# Antibody Fv variants against a MoaD/ThiS family protein

A terminal glycine, the second of a Gly-Gly pair, was the most distinctive residue of the site on this MoaD/ThiS family protein from an unclassified Okeania. The site also took in neighbouring strands, loops and part of a helix.

Target sequence: MAIKVNYFAQIKQVVGGIDSETIQLETPCSVKQLVNKLVENHGDSLQNLLLDSSGNLRSTILLVIGDAQIPWNSPVEIKEGDEISLLSPLAGG

Starting Fv: VH: EVQLVESGGGLVQPGGSLRLSCAASGFTLNNTFMNWVRQAPGKGLEWVGFILILDKSETTEYSTSVKGRFTISRDNSKNTLYLQMNSLRAEDTAVYYCARDDLELYEPFWGQGTLVTVSS VL: DIQMTQSPSSLSASVGDRVTITCRASSSVELVHWYQQKPGKAPKLLIYDTSNLYSGVPSRFSGSGSGTDYTLTISSLQPEDFATYYCQQFDGTSYTFGQGTKLEIK

Co-folded model of the target and the binder:
Amino acid sequence: MAIKVNYFAQIKQVVGGIDSETIQLETPCSVKQLVNKLVENHGDSLQNLLLDSSGNLRSTILLVIGDAQIPWNSPVEIKEGDEISLLSPLAGG
Amino acid sequence: EVQLVESGGGLVQPGGSLRLSCAASGFTLNNTFMNWVRQAPGKGLEWVGFILILDKSETTEYSTSVKGRFTISRDNSKNTLYLQMNSLRAEDTAVYYCARDDLELYEPFWGQGTLVTVSS
Amino acid sequence: DIQMTQSPSSLSASVGDRVTITCRASSSVELVHWYQQKPGKAPKLLIYDTSNLYSGVPSRFSGSGSGTDYTLTISSLQPEDFATYYCQQFDGTSYTFGQGTKLEIK
């Protein structure tokens, strides 16, 4: 099954400047599983940008699935055809 | 050149409504993170809300002080962001700024603001 | 909502002085940004992500902190630094500004 991940701003830079990526999944996954897979694929630069020292998503990172922002601890299942966007806003205005 | 021009401010009575516009030029609103921030005369900055505009979606969030009364929207054909303000109160009196958080890591760009006065 | 409390609310200092402004969050936050605002102007970003100096900002400005306690330091105050300074945080859902610190130059 396939999902699309869109990268913006600082996150785009650390994944080699690509705008988006198709991720192949064997089964639906959690938000945590997806983020950990992206970190595994892209290495320490992405890990340091996305995750705190405890391995949790930094509160300043926006994760959007479809038209909704999804919290790190959400029970949402990521499944076939989902489009995920990762954003790190610089500042609020 | 990036520009943000706010308009639509003015005098309005308590309980009234007003719509502010933020006309953008030099960029398109698609794939942007836009904010409204206000400042009461002689007072500090207060965040009002944001809109995150992606290709096929938009997400809004509001401060607790305005949630349920204010709505952020946009018109892509006019490249314009709006702030609809309902049930206005005296404490909503402020200069209202729109601001872009540039998703390409450039400085957030601020408009010059538009004054809203809520008074009998 | 997380509250951001700045200290002091105002201060007066002389050119050349070292000035420190603090910002305390009501609960732990990841990052704090700092803005400068001069009368009649929109705010300008000085420091982003707690300690990163924004492009074009003089090196006399610096930021530090973690958790609930954050500081902005001006190492040698200049006449053009007369302004109001704001800290800001983002928690993934909302932004919060501190109430501001007015810096007056003697």

Every structure and binding outcome described here was computed, not measured. Antibody residues carry H: or L: for the heavy or light chain and are numbered sequentially along each; target residues have no prefix. Each variant was made from, and compared with, the best design so far, called the parent.

## Variant 1

L:F90Y with L:G92S, both in CDR-L3, had a negative predicted effect. L:Phe90 had rested against Thr60, Leu62 and Pro89, while the L:Gly92 backbone hydrogen-bonded to Ser59 and Gln69. The variant could not be placed reliably, but either added hydroxyl-bearing group may have crowded this patch.

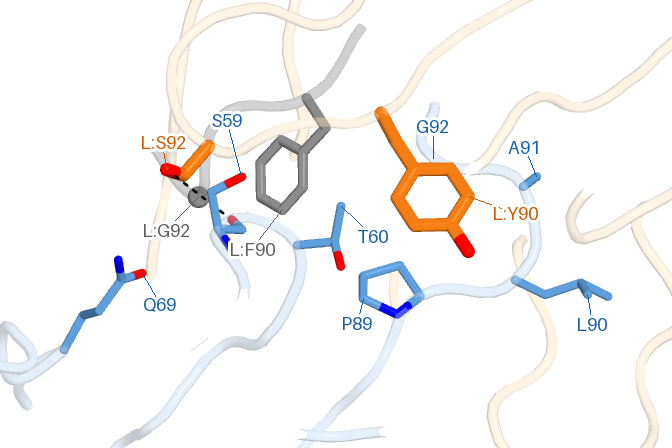
L:F90Y and L:G92S, with old side chains in gray and new in orange, beside target Ser59, Thr60, Gln69 and Pro89 in blue. These views use one predicted model apiece and draw its polar contacts as dashes; the text goes by what most predictions agree on, which may be fewer bonds.

## Variant 2

With H:D101E, H:P108K and L:Y95V, the modelled interface improved, and this became the parent. In CDR-H3, H:Glu101 kept the hydrogen bonds to the Leu90 and Ala91 backbone and added one to Gly92. H:Lys108 bonded to the Gly93 backbone, which proline had only grazed. In CDR-L3, L:Tyr95 had covered Ala91 and Gly92, whereas valine met Gly93. Together the changes probably seated the tail better.

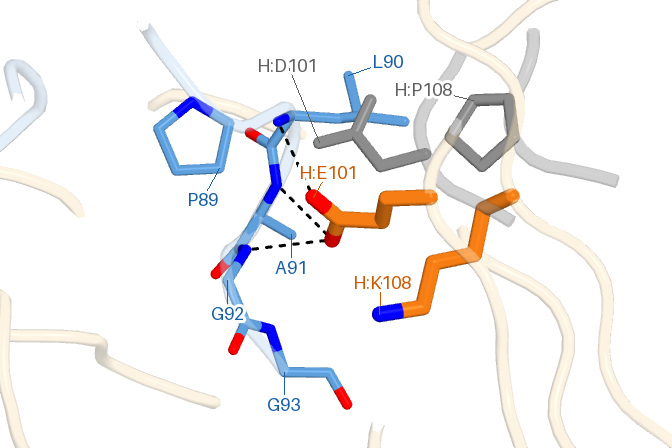
H:D101E and H:P108K beside the target tail, Pro89 to Gly93.

## Variant 3

H:D55E and the reversion H:E101D were expected to enhance affinity, and both were kept. Position H:55, in CDR-H2, had no lasting target contact before or after. H:Asp101 bonded to the Ala91 and Gly92 backbone but lacked glutamate's bond to Leu90, and other hydrogen bonds disappeared too. The contacts did not explain the gain.

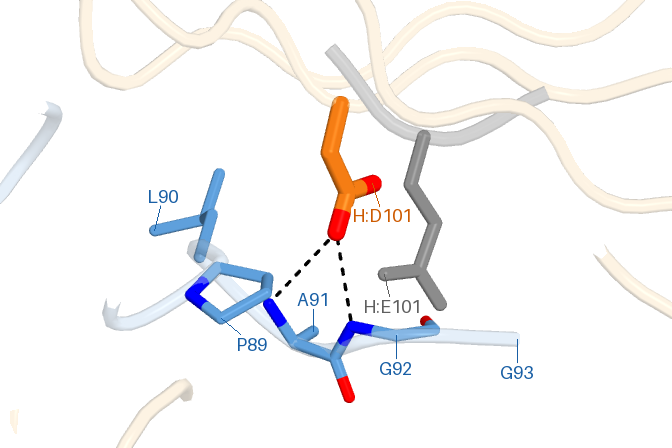
H:E101D with target residues Pro89 to Gly93.

## Variant 4

Computed binding went down sharply with H:N31H, H:E104D and L:F90G. In the parent, H:Asn31 lay against Phe8, H:Glu104 formed a salt bridge with Lys12, and L:Phe90 covered Leu62, Pro89 and Gly92. No dependable complex emerged. Removing the ring probably left a cavity, and the shorter acid may have fallen short of Lys12.

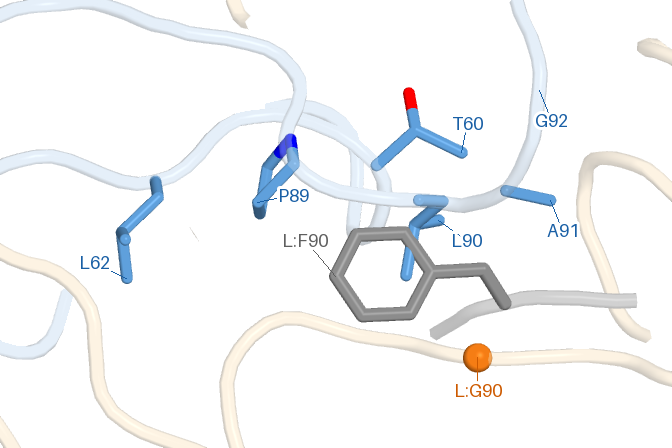
L:F90G near target Thr60, Leu62, Pro89 and Gly92.

## Variant 5

H:E58H with H:E107T had a strongly negative predicted effect. H:Glu58 in CDR-H2 had made no persistent contact, and H:Glu107 in CDR-H3 only brushed Leu90. The variant's binding geometry was uncertain, and such sparse contacts did not account for the loss.

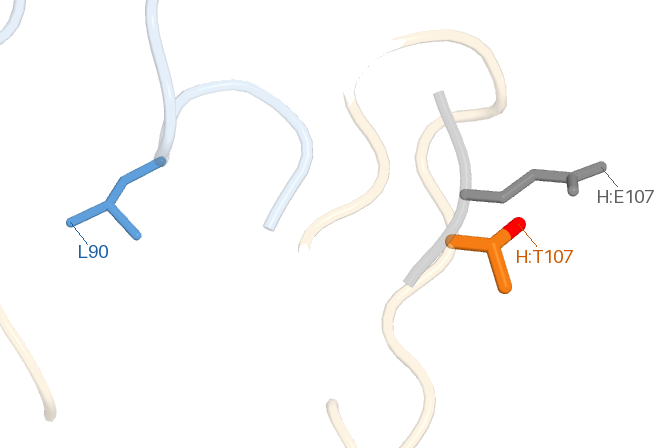
H:E107T beside target Leu90.

## Variant 6

The modelled interface deteriorated badly with H:N35T, L:Y48R and L:V95L. All three positions had lined the tail: H:Asn35 hydrogen-bonded to Gly93, L:Val95 touched the same residue, and framework L:Tyr48 lay against Leu90. Without a trustworthy structure, a lost bond, a charge beside leucine and crowding at the tip all remained possible causes.

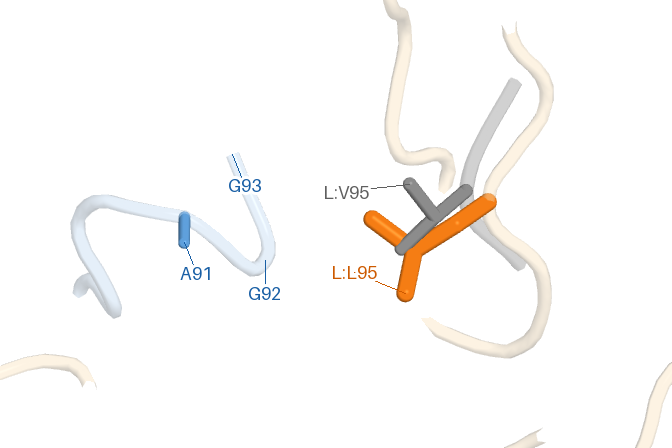
L:V95L near target Ala91, Gly92 and Gly93.

## Variant 7

H:L54P and L:D49I were expected to reduce affinity greatly. H:Leu54 in CDR-H2 had covered the hydrophobic strand residues Phe8, Val64 and Leu87, while L:Asp49 in CDR-L2 scarcely reached Gln10 and Leu90. The prediction settled on no clear arrangement. Proline may have removed packing or distorted its loop.

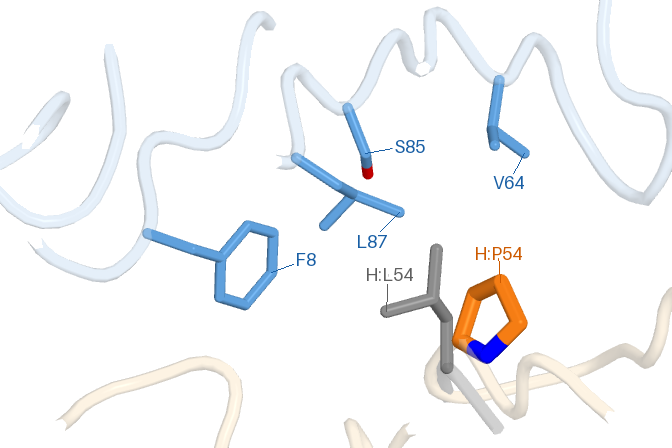
H:L54P facing target Phe8, Val64 and Leu87.

## Variant 8

Pairing H:S57N with L:D49I sent computed binding far down. H:Ser57 in CDR-H2 had sat against Asp67; the new contacts could not be established. The recurrence of L:D49I cast suspicion on isoleucine there, although it was never tried alone.

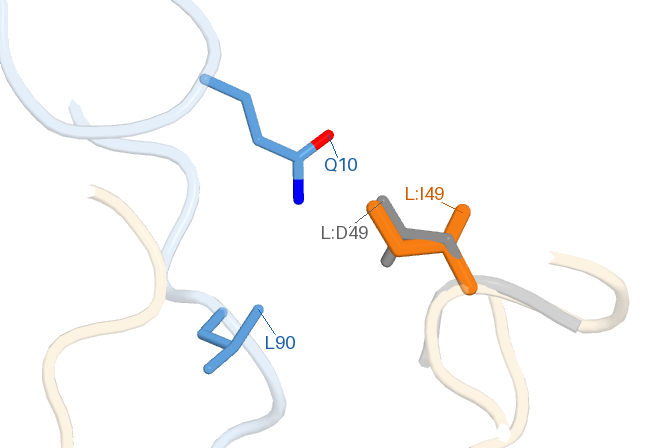
L:D49I, overlaid on the parent's pose, near target Gln10 and Leu90.

## Variant 9

For H:E58H with L:L31T, the predicted effect was positive, and both were carried forward. Unlike the glutamate, H:His58 made a backbone hydrogen bond to Asp67. Nearby, H:Ser57 regained a bond to Gly66 and H:Thr59 settled against Asp67, although H:Leu54 left Leu87. L:Thr31 in CDR-L1 skimmed Thr60, as leucine had. A closer fit of CDR-H2 against this target loop was a plausible explanation.

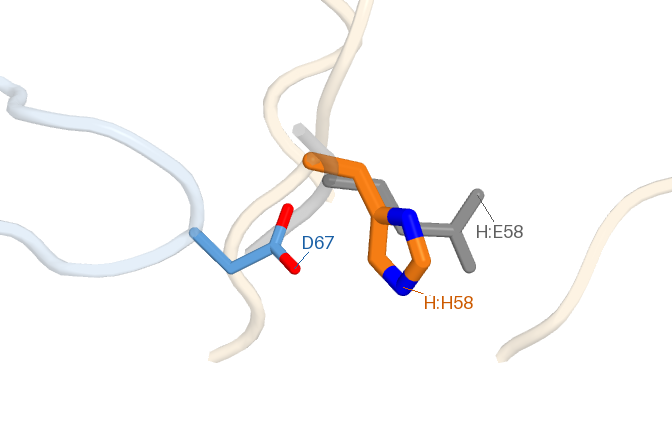
H:E58H beside target Asp67.

## Variant 10

H:S57Y, L:H33S and L:Y48L made the modelled interface deteriorate markedly. H:Tyr57 leaned on Gly66 and Asp67 but lost serine's hydrogen bond. In CDR-L1, L:Ser33 hardly reached the tail, where histidine had bonded to the Ala91 backbone. L:Leu48 still met Leu90. The H:Asn35 bond to Gly93 also vanished, suggesting that lost backbone recognition was costly.

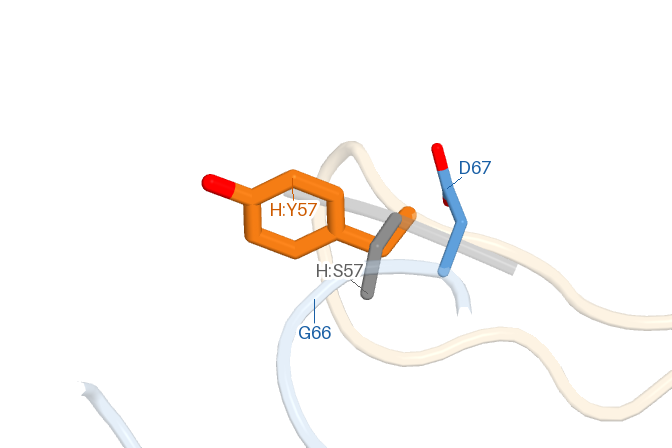
H:S57Y beside target Gly66 and Asp67.

## Variant 11

H:E107T with L:T93K was expected to reduce affinity substantially. Their contacts, with Leu90 and Gln69 respectively, stayed marginal. Elsewhere, L:Tyr54 lost Leu90 and L:Val95 lost Gly93, while H:Leu103 gained Pro89. H:E107T had now appeared in two large predicted losses, so the glutamate may have supported the site indirectly.

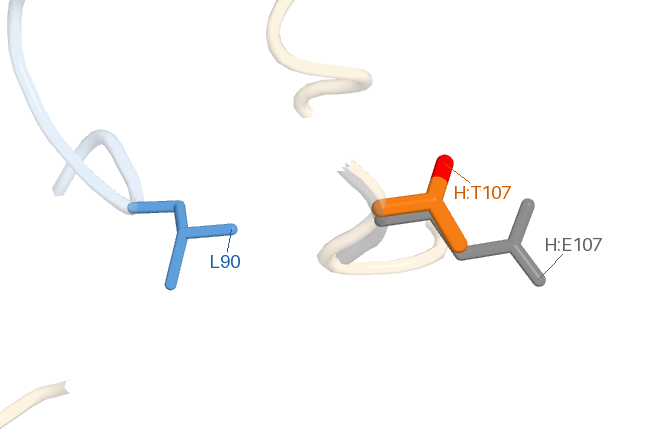
H:E107T next to target Leu90.

## Variant 12

Computed binding dropped steeply with L:D91N and L:T93K. These CDR-L3 positions only grazed Ser59 and Gln69, before and after, but H:Tyr106 parted from Pro89 and L:Tyr54 from Leu90. Both changes made the loop more positive, which might have unsettled it; the direct contacts offered no explanation.

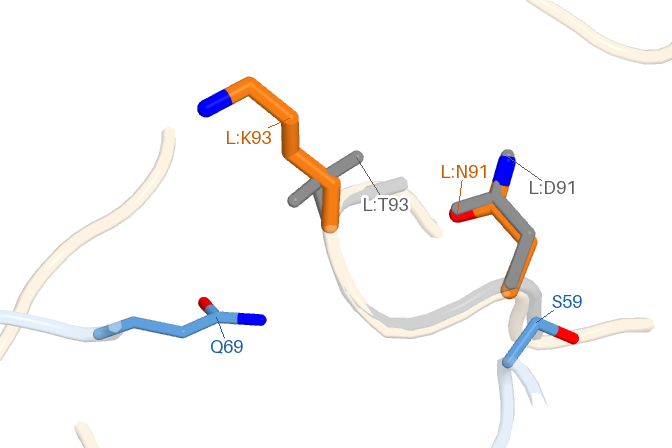
L:D91N and L:T93K near target Ser59 and Gln69.

## Variant 13

The predicted effect of H:L52G with L:Y48M was severely negative. H:Leu52 in CDR-H2 had pressed against Leu87, and L:Tyr48 against Leu90. No reliable placement was found. Glycine has no side chain and methionine lacks a flat ring, so both target leucines may have lost cover.

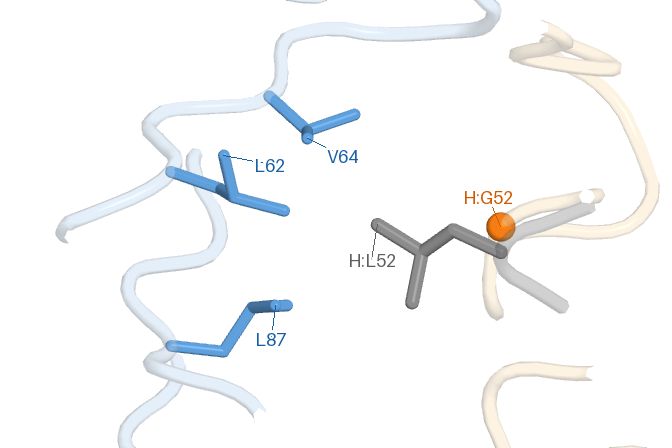
H:L52G, overlaid on the parent's pose, near target Leu62, Val64 and Leu87.

## Variant 14

With H:F33W and L:Y54I, the modelled interface deteriorated greatly. In CDR-H1, tryptophan kept phenylalanine's contacts with Pro89 and Gly92 and added Ala91. In CDR-L2, isoleucine lost tyrosine's hold on Leu90. H:Asp101 also lost a bond to Leu90, and H:Thr59 left Asp67 and Ala68. The larger ring may have shifted the target, or uncovering Leu90 may have been enough.

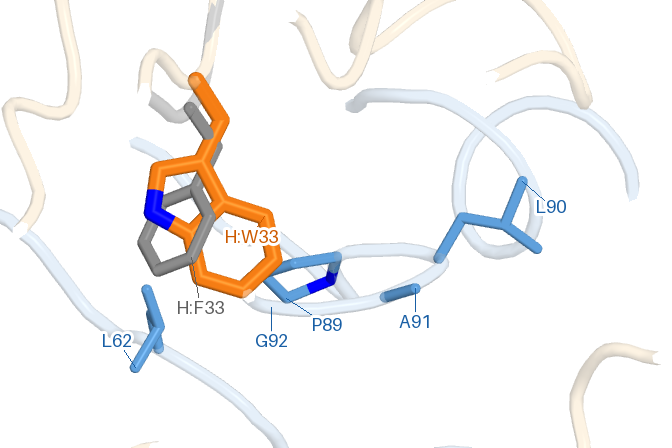
H:F33W near target Leu62 and Pro89 to Gly92.

## Variant 15

L:E30D and L:D91N lowered computed binding. L:Glu30 in CDR-L1 had touched Thr60 and formed a salt bridge with Arg58, despite the like charge of nearby Asp52. Aspartate bonded to the Ser59 backbone instead, perhaps being too short for the bridge. L:Asn91 remained at the fringe of Ser59, and H:Tyr106 lost Pro89, as in the earlier L:D91N variant.

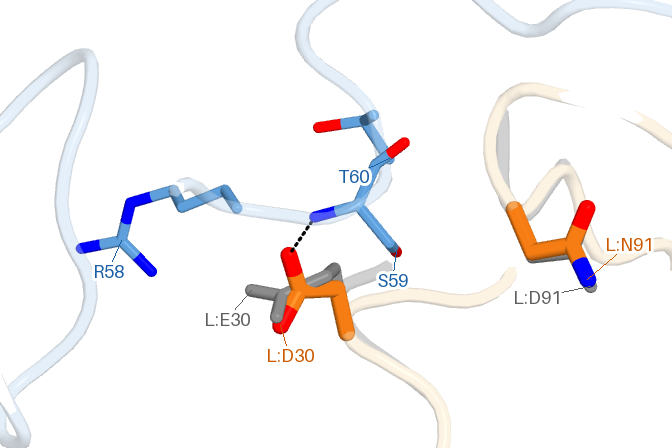
L:E30D and L:D91N beside target Arg58, Ser59 and Thr60.

## Variant 16

H:D101L with H:L103I was expected to cut affinity sharply. H:Asp101 had bonded to the backbone of Leu90, Ala91 and Gly92, while H:Leu103 paired with the Ala9 backbone and touched Leu87. The new complex was too uncertain to interpret. A leucine side chain cannot replace aspartate's hydrogen bonds, a likely cause, though isoleucine's branching could also have strained CDR-H3.

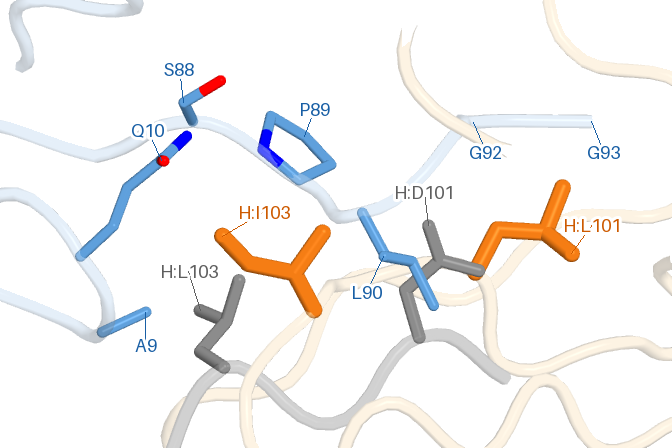
H:L103I and H:D101L, overlaid on the parent's pose, near target Ala9, Leu90 and Gly92.

## Variant 17

H:S57L with L:H33F had a negative predicted effect. H:Leu57 touched Val64, Asp67 and Ala68 but gave up the hydrogen bond to Gly66, and L:Phe33 stayed against Ala91 without histidine's bond. H:His58 lost its bond to Asp67, and H:Glu55 reached Phe8 but approached the similarly charged Glu83. New hydrophobic contact apparently did not repay the polar losses.

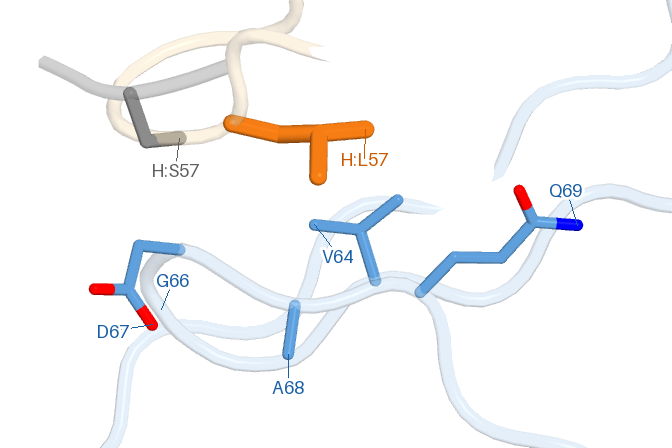
H:S57L among target Val64, Gly66, Asp67 and Ala68.

## The final design

Variant 9 was the best overall, with predicted binding far above the start. It carried H:D55E, H:E58H, H:P108K, L:L31T and L:Y95V.

Final Fv: VH: EVQLVESGGGLVQPGGSLRLSCAASGFTLNNTFMNWVRQAPGKGLEWVGFILILEKSHTTEYSTSVKGRFTISRDNSKNTLYLQMNSLRAEDTAVYYCARDDLELYEKFWGQGTLVTVSS VL: DIQMTQSPSSLSASVGDRVTITCRASSSVETVHWYQQKPGKAPKLLIYDTSNLYSGVPSRFSGSGSGTDYTLTISSLQPEDFATYYCQQFDGTSVTFGQGTKLEIK

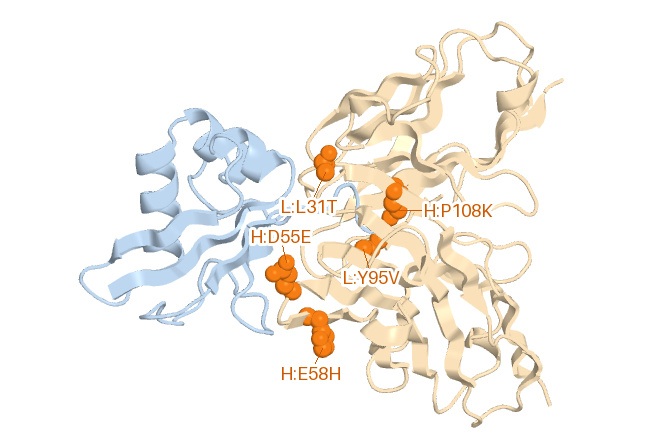
The final complex, with the target in pale blue, the binder in pale orange and side chains that differ from the start as orange spheres.

## What this target wants from a binder

Because changes always came in groups, preferences at single positions remained inferences. The predictions favored a polar pocket for the tail, whose glycines offer only backbone. H:Asp101, H:Lys108, H:Asn35, L:His33, L:Tyr35 and L:Gln88 supplied the hydrogen bonds, with a compact L:Val95 at the tip. Either acid was workable at H:101.

Around the pocket, they favored aromatic rings: H:Phe33, L:Phe90 and H:Tyr106 on Pro89, and L:Tyr48 and L:Tyr54 on Leu90. Leucines at H:52, H:54 and H:103 suited the strand surface of Phe8, Val64 and Leu87. At the rim, small H:Ser57 and L:Gly92 bonded to target backbone, while long charged side chains paired L:Glu30 with Arg58, H:Glu104 with Lys12 and H:Lys56 with Glu83.

The predictions disfavored variants that traded hydrogen bonds for hydrophobic bulk, put glycine or proline in place of packing residues, enlarged the rings beside Pro89 or shortened the salt-bridging glutamates. Variants that altered charge at H:107, L:49, L:91 or L:93 also fared worse, even though those positions scarcely met the target.